The surface this antibody Fv covers on FabZ, a 3-hydroxyacyl-[acyl-carrier-protein] dehydratase, takes in strands, a loop, the end of a helix and a stretch near the N-terminus. All structures and binding effects described here are computed, and none has been measured.

Target sequence: MSVMDINDIMGILPHRYPFLLVDRITELDLENQKIVGYKNLTFNEPYFQGHFPGEPIMPGVKQLEAMAQVAGILLNKIKDREGAIAYFMAIDKAKFRRKVVPGDCLRMEIEITRMRSRMATVSGKAYVDNEIASQADLMFGYGA

Starting binder: VH: QVQLQESGPGLVKPSETLSLTCTVSGFTEKVYADHWVRQAPGKGLEWLGVIHFTGQIKYNTPFTSRLTISVDTSKNQFSLKLSSVTAADTAVYYCARVGKDYNVHWGQGTLVTVSS VL: EIVLTQSPDFQSVTPKEKVTITCRASQSVVSYLHWYQQKPDQSPKLLIKHASTLVSGIPSRFSGSGSGTDFTLTINSLEAEDAATYYCQQHFSRLRTFGQGTKLEIK

Structure prediction before any mutation:
Amino acid sequence: MSVMDINDIMGILPHRYPFLLVDRITELDLENQKIVGYKNLTFNEPYFQGHFPGEPIMPGVKQLEAMAQVAGILLNKIKDREGAIAYFMAIDKAKFRRKVVPGDCLRMEIEITRMRSRMATVSGKAYVDNEIASQADLMFGYGA
Amino acid sequence: QVQLQESGPGLVKPSETLSLTCTVSGFTEKVYADHWVRQAPGKGLEWLGVIHFTGQIKYNTPFTSRLTISVDTSKNQFSLKLSSVTAADTAVYYCARVGKDYNVHWGQGTLVTVSS
Amino acid sequence: EIVLTQSPDFQSVTPKEKVTITCRASQSVVSYLHWYQQKPDQSPKLLIKHASTLVSGIPSRFSGSGSGTDFTLTINSLEAEDAATYYCQQHFSRLRTFGQGTKLEIK
Repeated sequence: MSVMDINDIMGILPHRYPFLLVDRITELDLENQKIVGYKNLTFNEPYFQGHFPGEPIMPGVKQLEAMAQVAGILLNKIKDREGAIAYFMAIDKAKFRRKVVPGDCLRMEIEITRMRSRMATVSGKAYVDNEIASQADLMFGYGA
Repeated sequence: QVQLQESGPGLVKPSETLSLTCTVSGFTEKVYADHWVRQAPGKGLEWLGVIHFTGQIKYNTPFTSRLTISVDTSKNQFSLKLSSVTAADTAVYYCARVGKDYNVHWGQGTLVTVSS
Repeated sequence: EIVLTQSPDFQSVTPKEKVTITCRASQSVVSYLHWYQQKPDQSPKLLIKHASTLVSGIPSRFSGSGSGTDFTLTINSLEAEDAATYYCQQHFSRLRTFGQGTKLEIK
């Protein structure tokens, strides 16, 4: 059961097709400061055209961007800043453990680990069929 | 066993600052949120604010100008300061810690009376 | 702000009766709603978390149901020790809120 559908997500994130990489939110926990979001991968994703011809694979960096968008939803809810744009300051300990391909459902689990007035750090993990596909520590900055 | 204990003066004069400390013992989780809640005599529970393990703080709207919640991690304590108090601030004040899976622990509460 | 409105405010009940308390949220809280019991001069005690999950150690006569905006706490065979005030509480929004309370007394 979804906590936020695509219309809810578009109400809080500025991202749009083809850069919006989150289809739904299933968990939004302000006490534990964690969020779970999903992206269904279809062959129609524009990056499969070039990555790679004859072997469609979701780029690892797109997985990091998707996790950043899920994090952005939680951070915007906490800061009451709908439509606010956060930018990457750092990506640490990125690991890619399996391919993500058309037909996969990417489940992204994001936990805030540190929050300051102008920055936040999160731990992100992305799964396909309960197998970890990618993980990283992500640091975000905010414009004043 | 997890225990929370409120401490501080039970009597505060109007216009002064109410100051309370909650001491936490026996808690071992790294993910938690620390709350202050009060209850005026004969009234319901009123949430005052929260400080999360991440450093994020949120105050209830009526209190944003008067309320400060802070932590001292070296003493396993978190604190409440409420400035410019009036008789309407007379209440039992509770601290609470919420851990993983909404496992909540409450202090016993302490009555603070605001009186001339 | 999400306002939680409980009904009834007060109820005098006979032991062994089924008691139902409702909580209505002004906006959806999905299932991020909790039920507390508070006896005189005691701290609140969590009974039900996340709308329907019974807390370990709480008697099975207590149950919770609902999602979105409408929630119910049920006591299926009231015991004398259940005389208390009951509160719903939500943490879906940044501003956590409590319902106004429902006081149960034993006839």

Numbering is sequential along each chain. Binder residues are marked heavy or light, and all others belong to FabZ. Each variant is compared with the parent sequence, the best design so far.

Q: What does F to W at heavy position 53 do?

A: Predicted binding is far weaker. Heavy F53, in CDR-H2, only grazes target N32 and I112, and with tryptophan no reliable pose emerges. The larger ring may lack room.

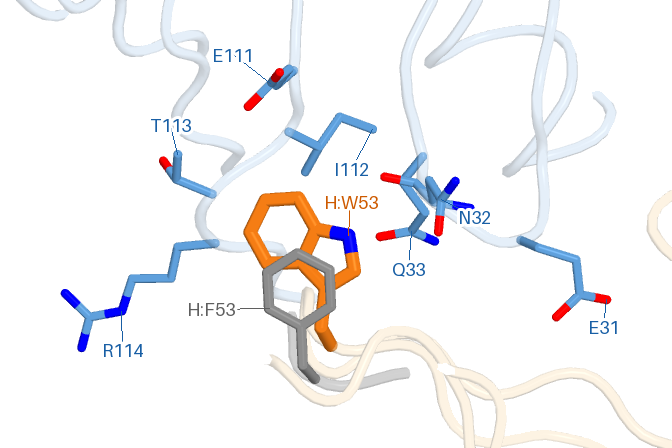
Heavy F to W at position 53 is overlaid on the parent pose near target N32 and I112, with the old side chain gray, the new orange and target residues blue. Dashes in these pictures mark polar contacts in a single prediction; the text goes by what most predictions agree on, which may be fewer bonds.

Q: How about R to E at light position 94?

A: This comes out ahead in the prediction and becomes the parent sequence. In CDR-L3, arginine forms a salt bridge with target D80 and hydrogen-bonds to the K77 backbone. Glutamate gives up both, stays against I78 and bonds to the K79 backbone. A negative charge may suit these neighboring lysines better.

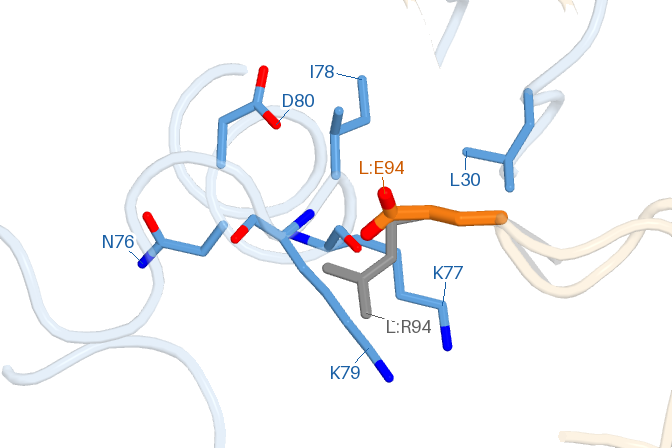
Light R to E at position 94 appears beside target K77, I78, K79 and D80.

Q: What if G to N at heavy position 55 joins F to Y at light position 92?

A: The variant falls far behind in the prediction. The glycine skims target M115 and the phenylalanine rests on V3. The new complex cannot be placed confidently, so contacts do not reveal which substitution is responsible.

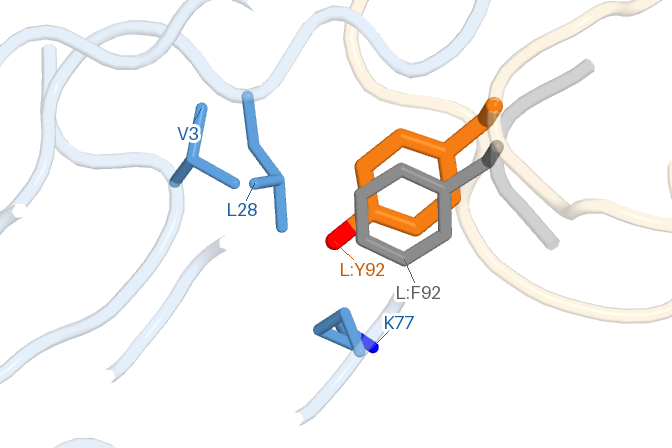
Light F to Y at position 92 is shown with target V3, L28 and K77.

Q: And Q to N at heavy position 56, with E to L at light position 94?

A: Predicted binding is much weaker, with no dependable pose. In the parent, heavy Q56 hydrogen-bonds to target Q33, and light E94 to the K79 backbone. Shortening one side chain and making the other nonpolar could cost both bonds.

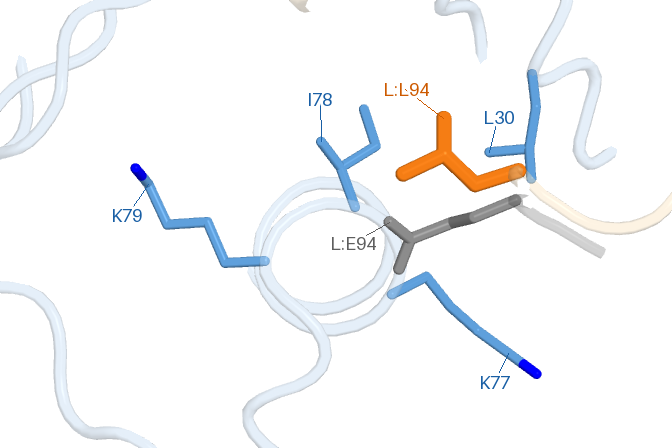
Light E to L at position 94 is drawn near target I78 and K79.

Q: What follows from T to M at heavy position 54 plus H to N at light position 91?

A: The pair comes out far behind in the prediction, its placement uncertain. Heavy T54 nestles against target I112, T113 and R114, bonding to Q33 and the M115 backbone, while light H91 touches E31. Methionine may fit that niche poorly, though neither substitution is tested alone.

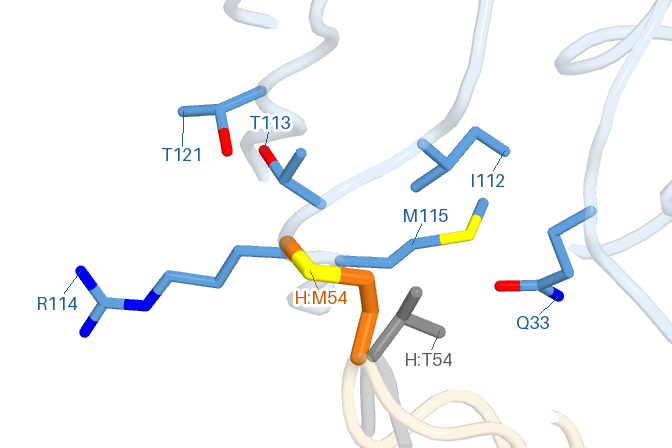
Heavy T to M at position 54 is overlaid on the parent pose near target Q33 and I112 through M115.

Q: What about Y to L at light position 32 and E to F at light position 94?

A: Predicted binding is again far weaker, and no trustworthy pose results. The parent residues hydrogen-bond to the target backbone at L28 and K79, respectively. Neither new side chain can do so, which may contribute.

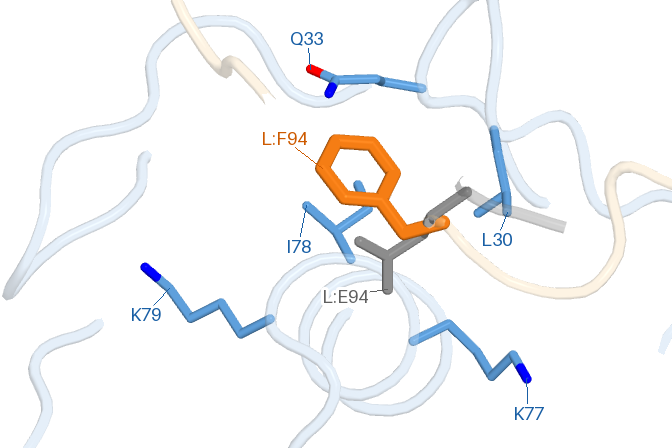
Light E to F at position 94 appears with target K77, I78 and K79.

Q: How does V to K at heavy position 31 fare with F to W at light position 92?

A: Predicted binding is far stronger, and both substitutions enter the parent sequence. In CDR-H1, valine leans on target N32, whereas lysine forms a salt bridge with E111. Tryptophan keeps phenylalanine's V3 contact, spreads onto M4, L28 and K77, and bonds to K77 through its backbone. Elsewhere, heavy T54 gains a backbone bond to R116, and heavy Q56 loses its bond to Q33. This variant alone cannot divide the credit.

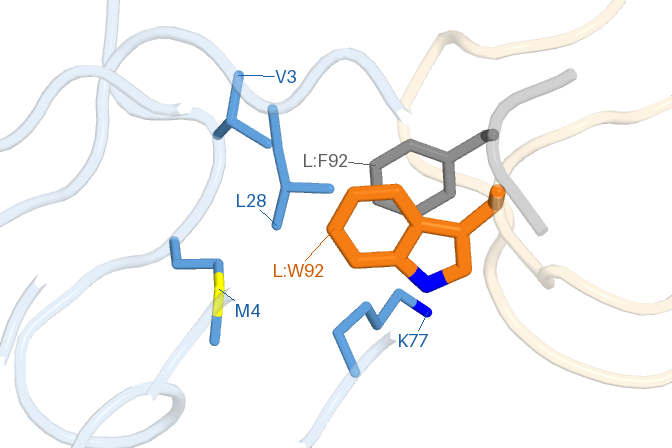
Light F to W at position 92 is shown among target V3, M4, L28 and K77.

Q: What happens with F to L at heavy position 53 and H to S at light position 91?

A: The pair comes out ahead in the prediction and is carried forward. The smaller side chains give up packing against target N32 and E31, respectively. Meanwhile, heavy K31 gains a hydrogen bond to the I112 backbone and heavy Q56 one to K79, although heavy H52 loses one to L30. Less bulk may let the neighbors settle differently.

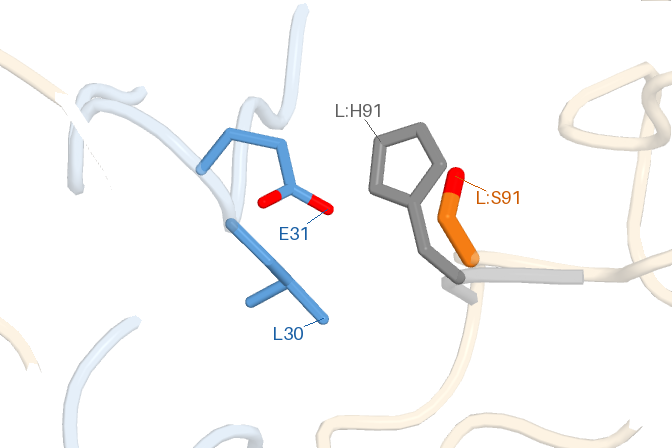
Light H to S at position 91 is drawn beside target L30 and E31.

Q: What does W to F at light position 92 do?

A: Predicted binding is about the same, and the parent keeps tryptophan. Phenylalanine trades target M4 and L28 for V3, retaining the backbone bond to K77. This suggests that heavy K31 supplies much of the earlier paired gain.

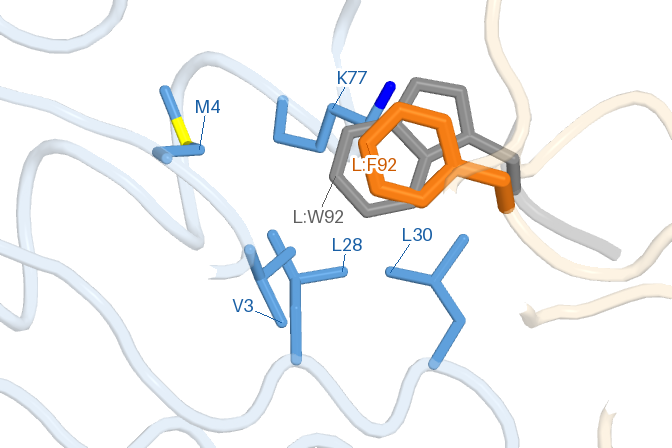
Light W to F at position 92 appears with target V3, M4, L28 and K77.

Q: What of Q to N at heavy position 56 with E to M at light position 94?

A: In the prediction, this comes out behind. Asparagine keeps target M115 but loses I78 and the K79 bond, plausibly because it is shorter. Methionine keeps I78 and adds L30, but removes a charge near the lysines.

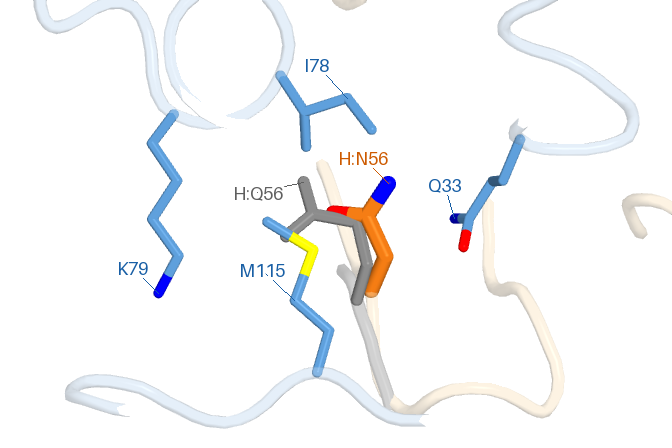
Heavy Q to N at position 56 is shown with target I78, K79 and M115.

Q: What does Y to R at heavy position 102 change?

A: The prediction is roughly level, so the parent stands. Both residues lie against target E31 from CDR-H3, and arginine adds a salt bridge. Perhaps that offers little because light R96 already pairs with E31.

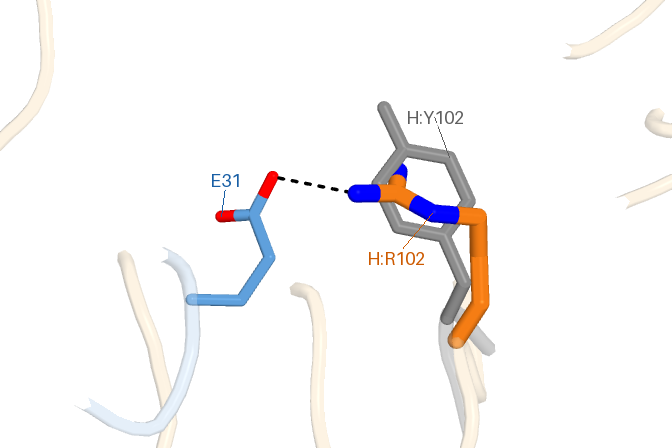
Heavy Y to R at position 102 is drawn beside target E31.

Q: How do Y to F at light position 32 and S to A at light position 93 fare?

A: Predicted binding is weaker. The CDR-L1 ring still covers target V3 and L28, but without the hydroxyl its bond to the L28 backbone disappears. Light position 93 makes little contact either way, yet may share the cost. Heavy Q56 also loses its K79 bond.

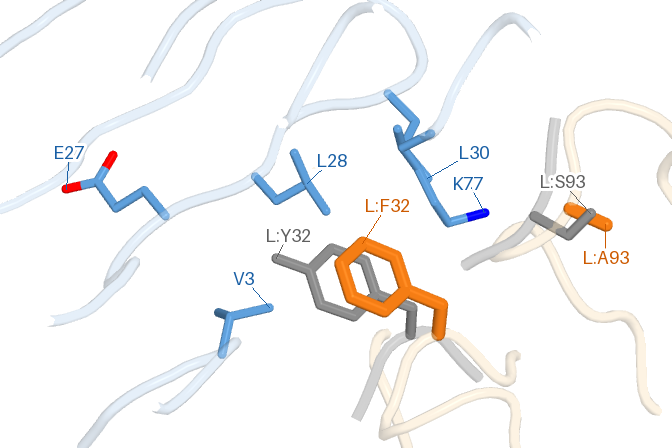
Light Y to F at position 32 and S to A at position 93 appear near target V3, L28, L30 and K77.

Q: And R to N at light position 96?

A: This lands far behind in the prediction. Arginine's salt bridge to target E31 vanishes, as the short, neutral asparagine scarcely reaches it. Heavy Y102 leaves E31 too, and a new salt bridge from heavy K58 to D80 does not compensate.

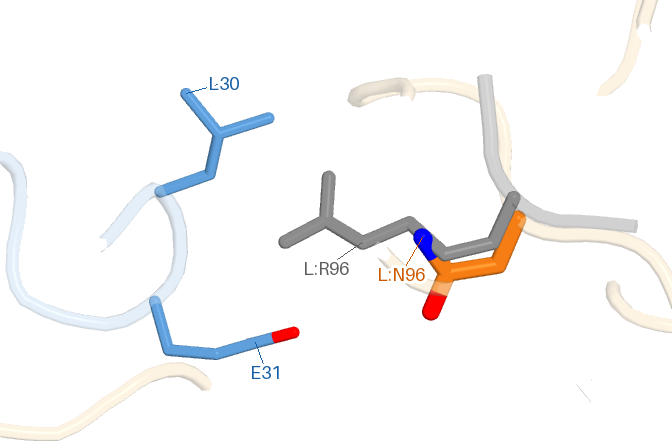
Light R to N at position 96 is shown with target L30 and E31.

Q: What comes of S to D at light position 93?

A: Predicted binding is weaker. Both residues merely brush target L30 and K77, so local contacts do not explain it. The lost bond between heavy Q56 and target K79 hints at an indirect effect.

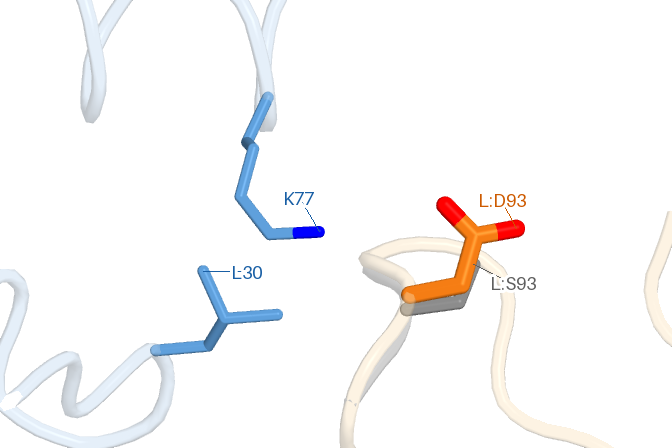
Light S to D at position 93 is drawn near target L30 and K77.

Q: What if H to L at heavy position 52 accompanies T to S at heavy position 54?

A: The variant comes out behind in the prediction. Leucine keeps histidine's contact with target Q33 but loses E31. Serine preserves the Q33 and M115 bonds, but loses the R116 bond and much of the packing, possibly for want of threonine's methyl group.

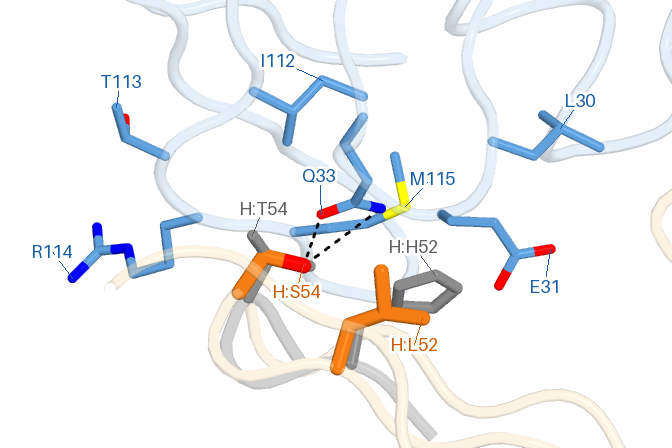
Heavy H to L at position 52 and T to S at position 54 appear with target E31, Q33 and I112 through M115.

Q: What about W to F at light position 92 with E to A at light position 94?

A: This pair falls behind in the prediction. Phenylalanine exchanges target M4 for V3, alanine still touches I78, and heavy Q56 shifts its bond from K79 to Q33. Since phenylalanine alone makes little difference, the cost probably lies in losing glutamate near the target's lysines.

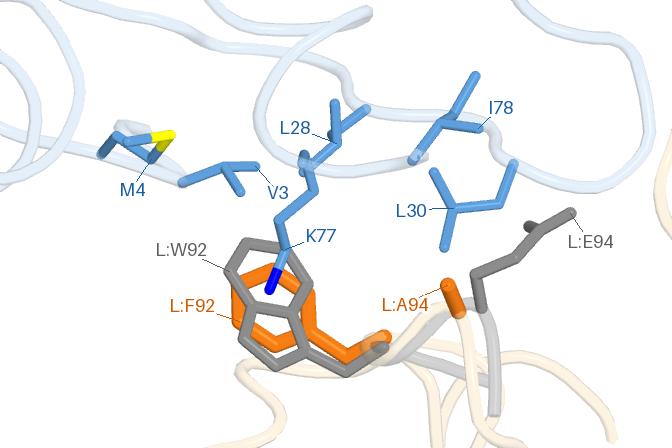
Light W to F at position 92 and E to A at position 94 are shown with target V3, M4, L28, K77 and I78.

Q: How does T to D at heavy position 54 compare?

A: Predicted binding is far weaker. Aspartate loses threonine's hydrogen bonds and hardly meets target Q33 or the strand around R114. A charged group probably sits badly in this snug site.

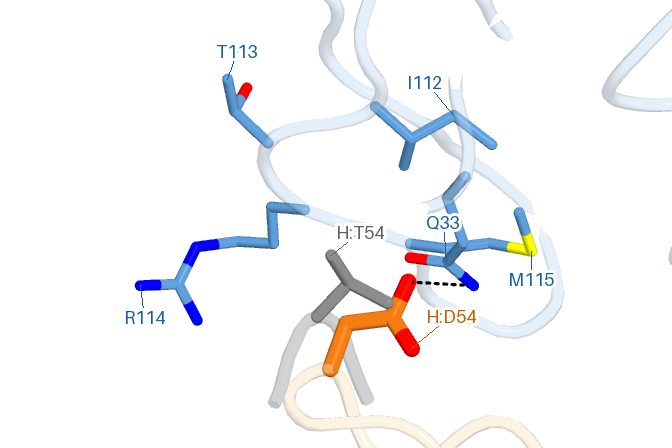
Heavy T to D at position 54 is drawn near target Q33 and I112 through M115.

The best design overall carries heavy K31 and L53 with light S91, W92 and E94. Its predicted binding is far stronger than the starting binder's, and its interface is modelled with confidence.

Final binder: VH: QVQLQESGPGLVKPSETLSLTCTVSGFTEKKYADHWVRQAPGKGLEWLGVIHLTGQIKYNTPFTSRLTISVDTSKNQFSLKLSSVTAADTAVYYCARVGKDYNVHWGQGTLVTVSS VL: EIVLTQSPDFQSVTPKEKVTITCRASQSVVSYLHWYQQKPDQSPKLLIKHASTLVSGIPSRFSGSGSGTDFTLTINSLEAEDAATYYCQQSWSELRTFGQGTKLEIK

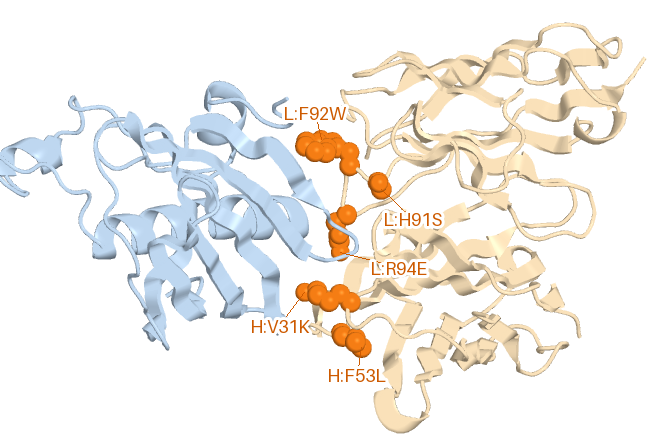
The whole final complex shows the target in pale blue and the binder in pale orange, with side chains that differ from the start as orange spheres.

So what does this surface want? The predictions favor positive partners for its glutamates: light R96 for target E31 and heavy K31 for target E111. They favor a compact, neutral threonine at heavy position 54 against the strand, and glutamate at light position 94 near target K77 and K79. Either tryptophan or phenylalanine serves at light position 92. On the evidence of paired substitutions only, they also favor hydrogen bonding from light Y32 and heavy Q56, and smaller side chains at heavy position 53 and light position 91.

The predictions argue against tryptophan at heavy position 53, aspartate at heavy position 54 or light position 93, and giving up light R96's salt bridge to target E31.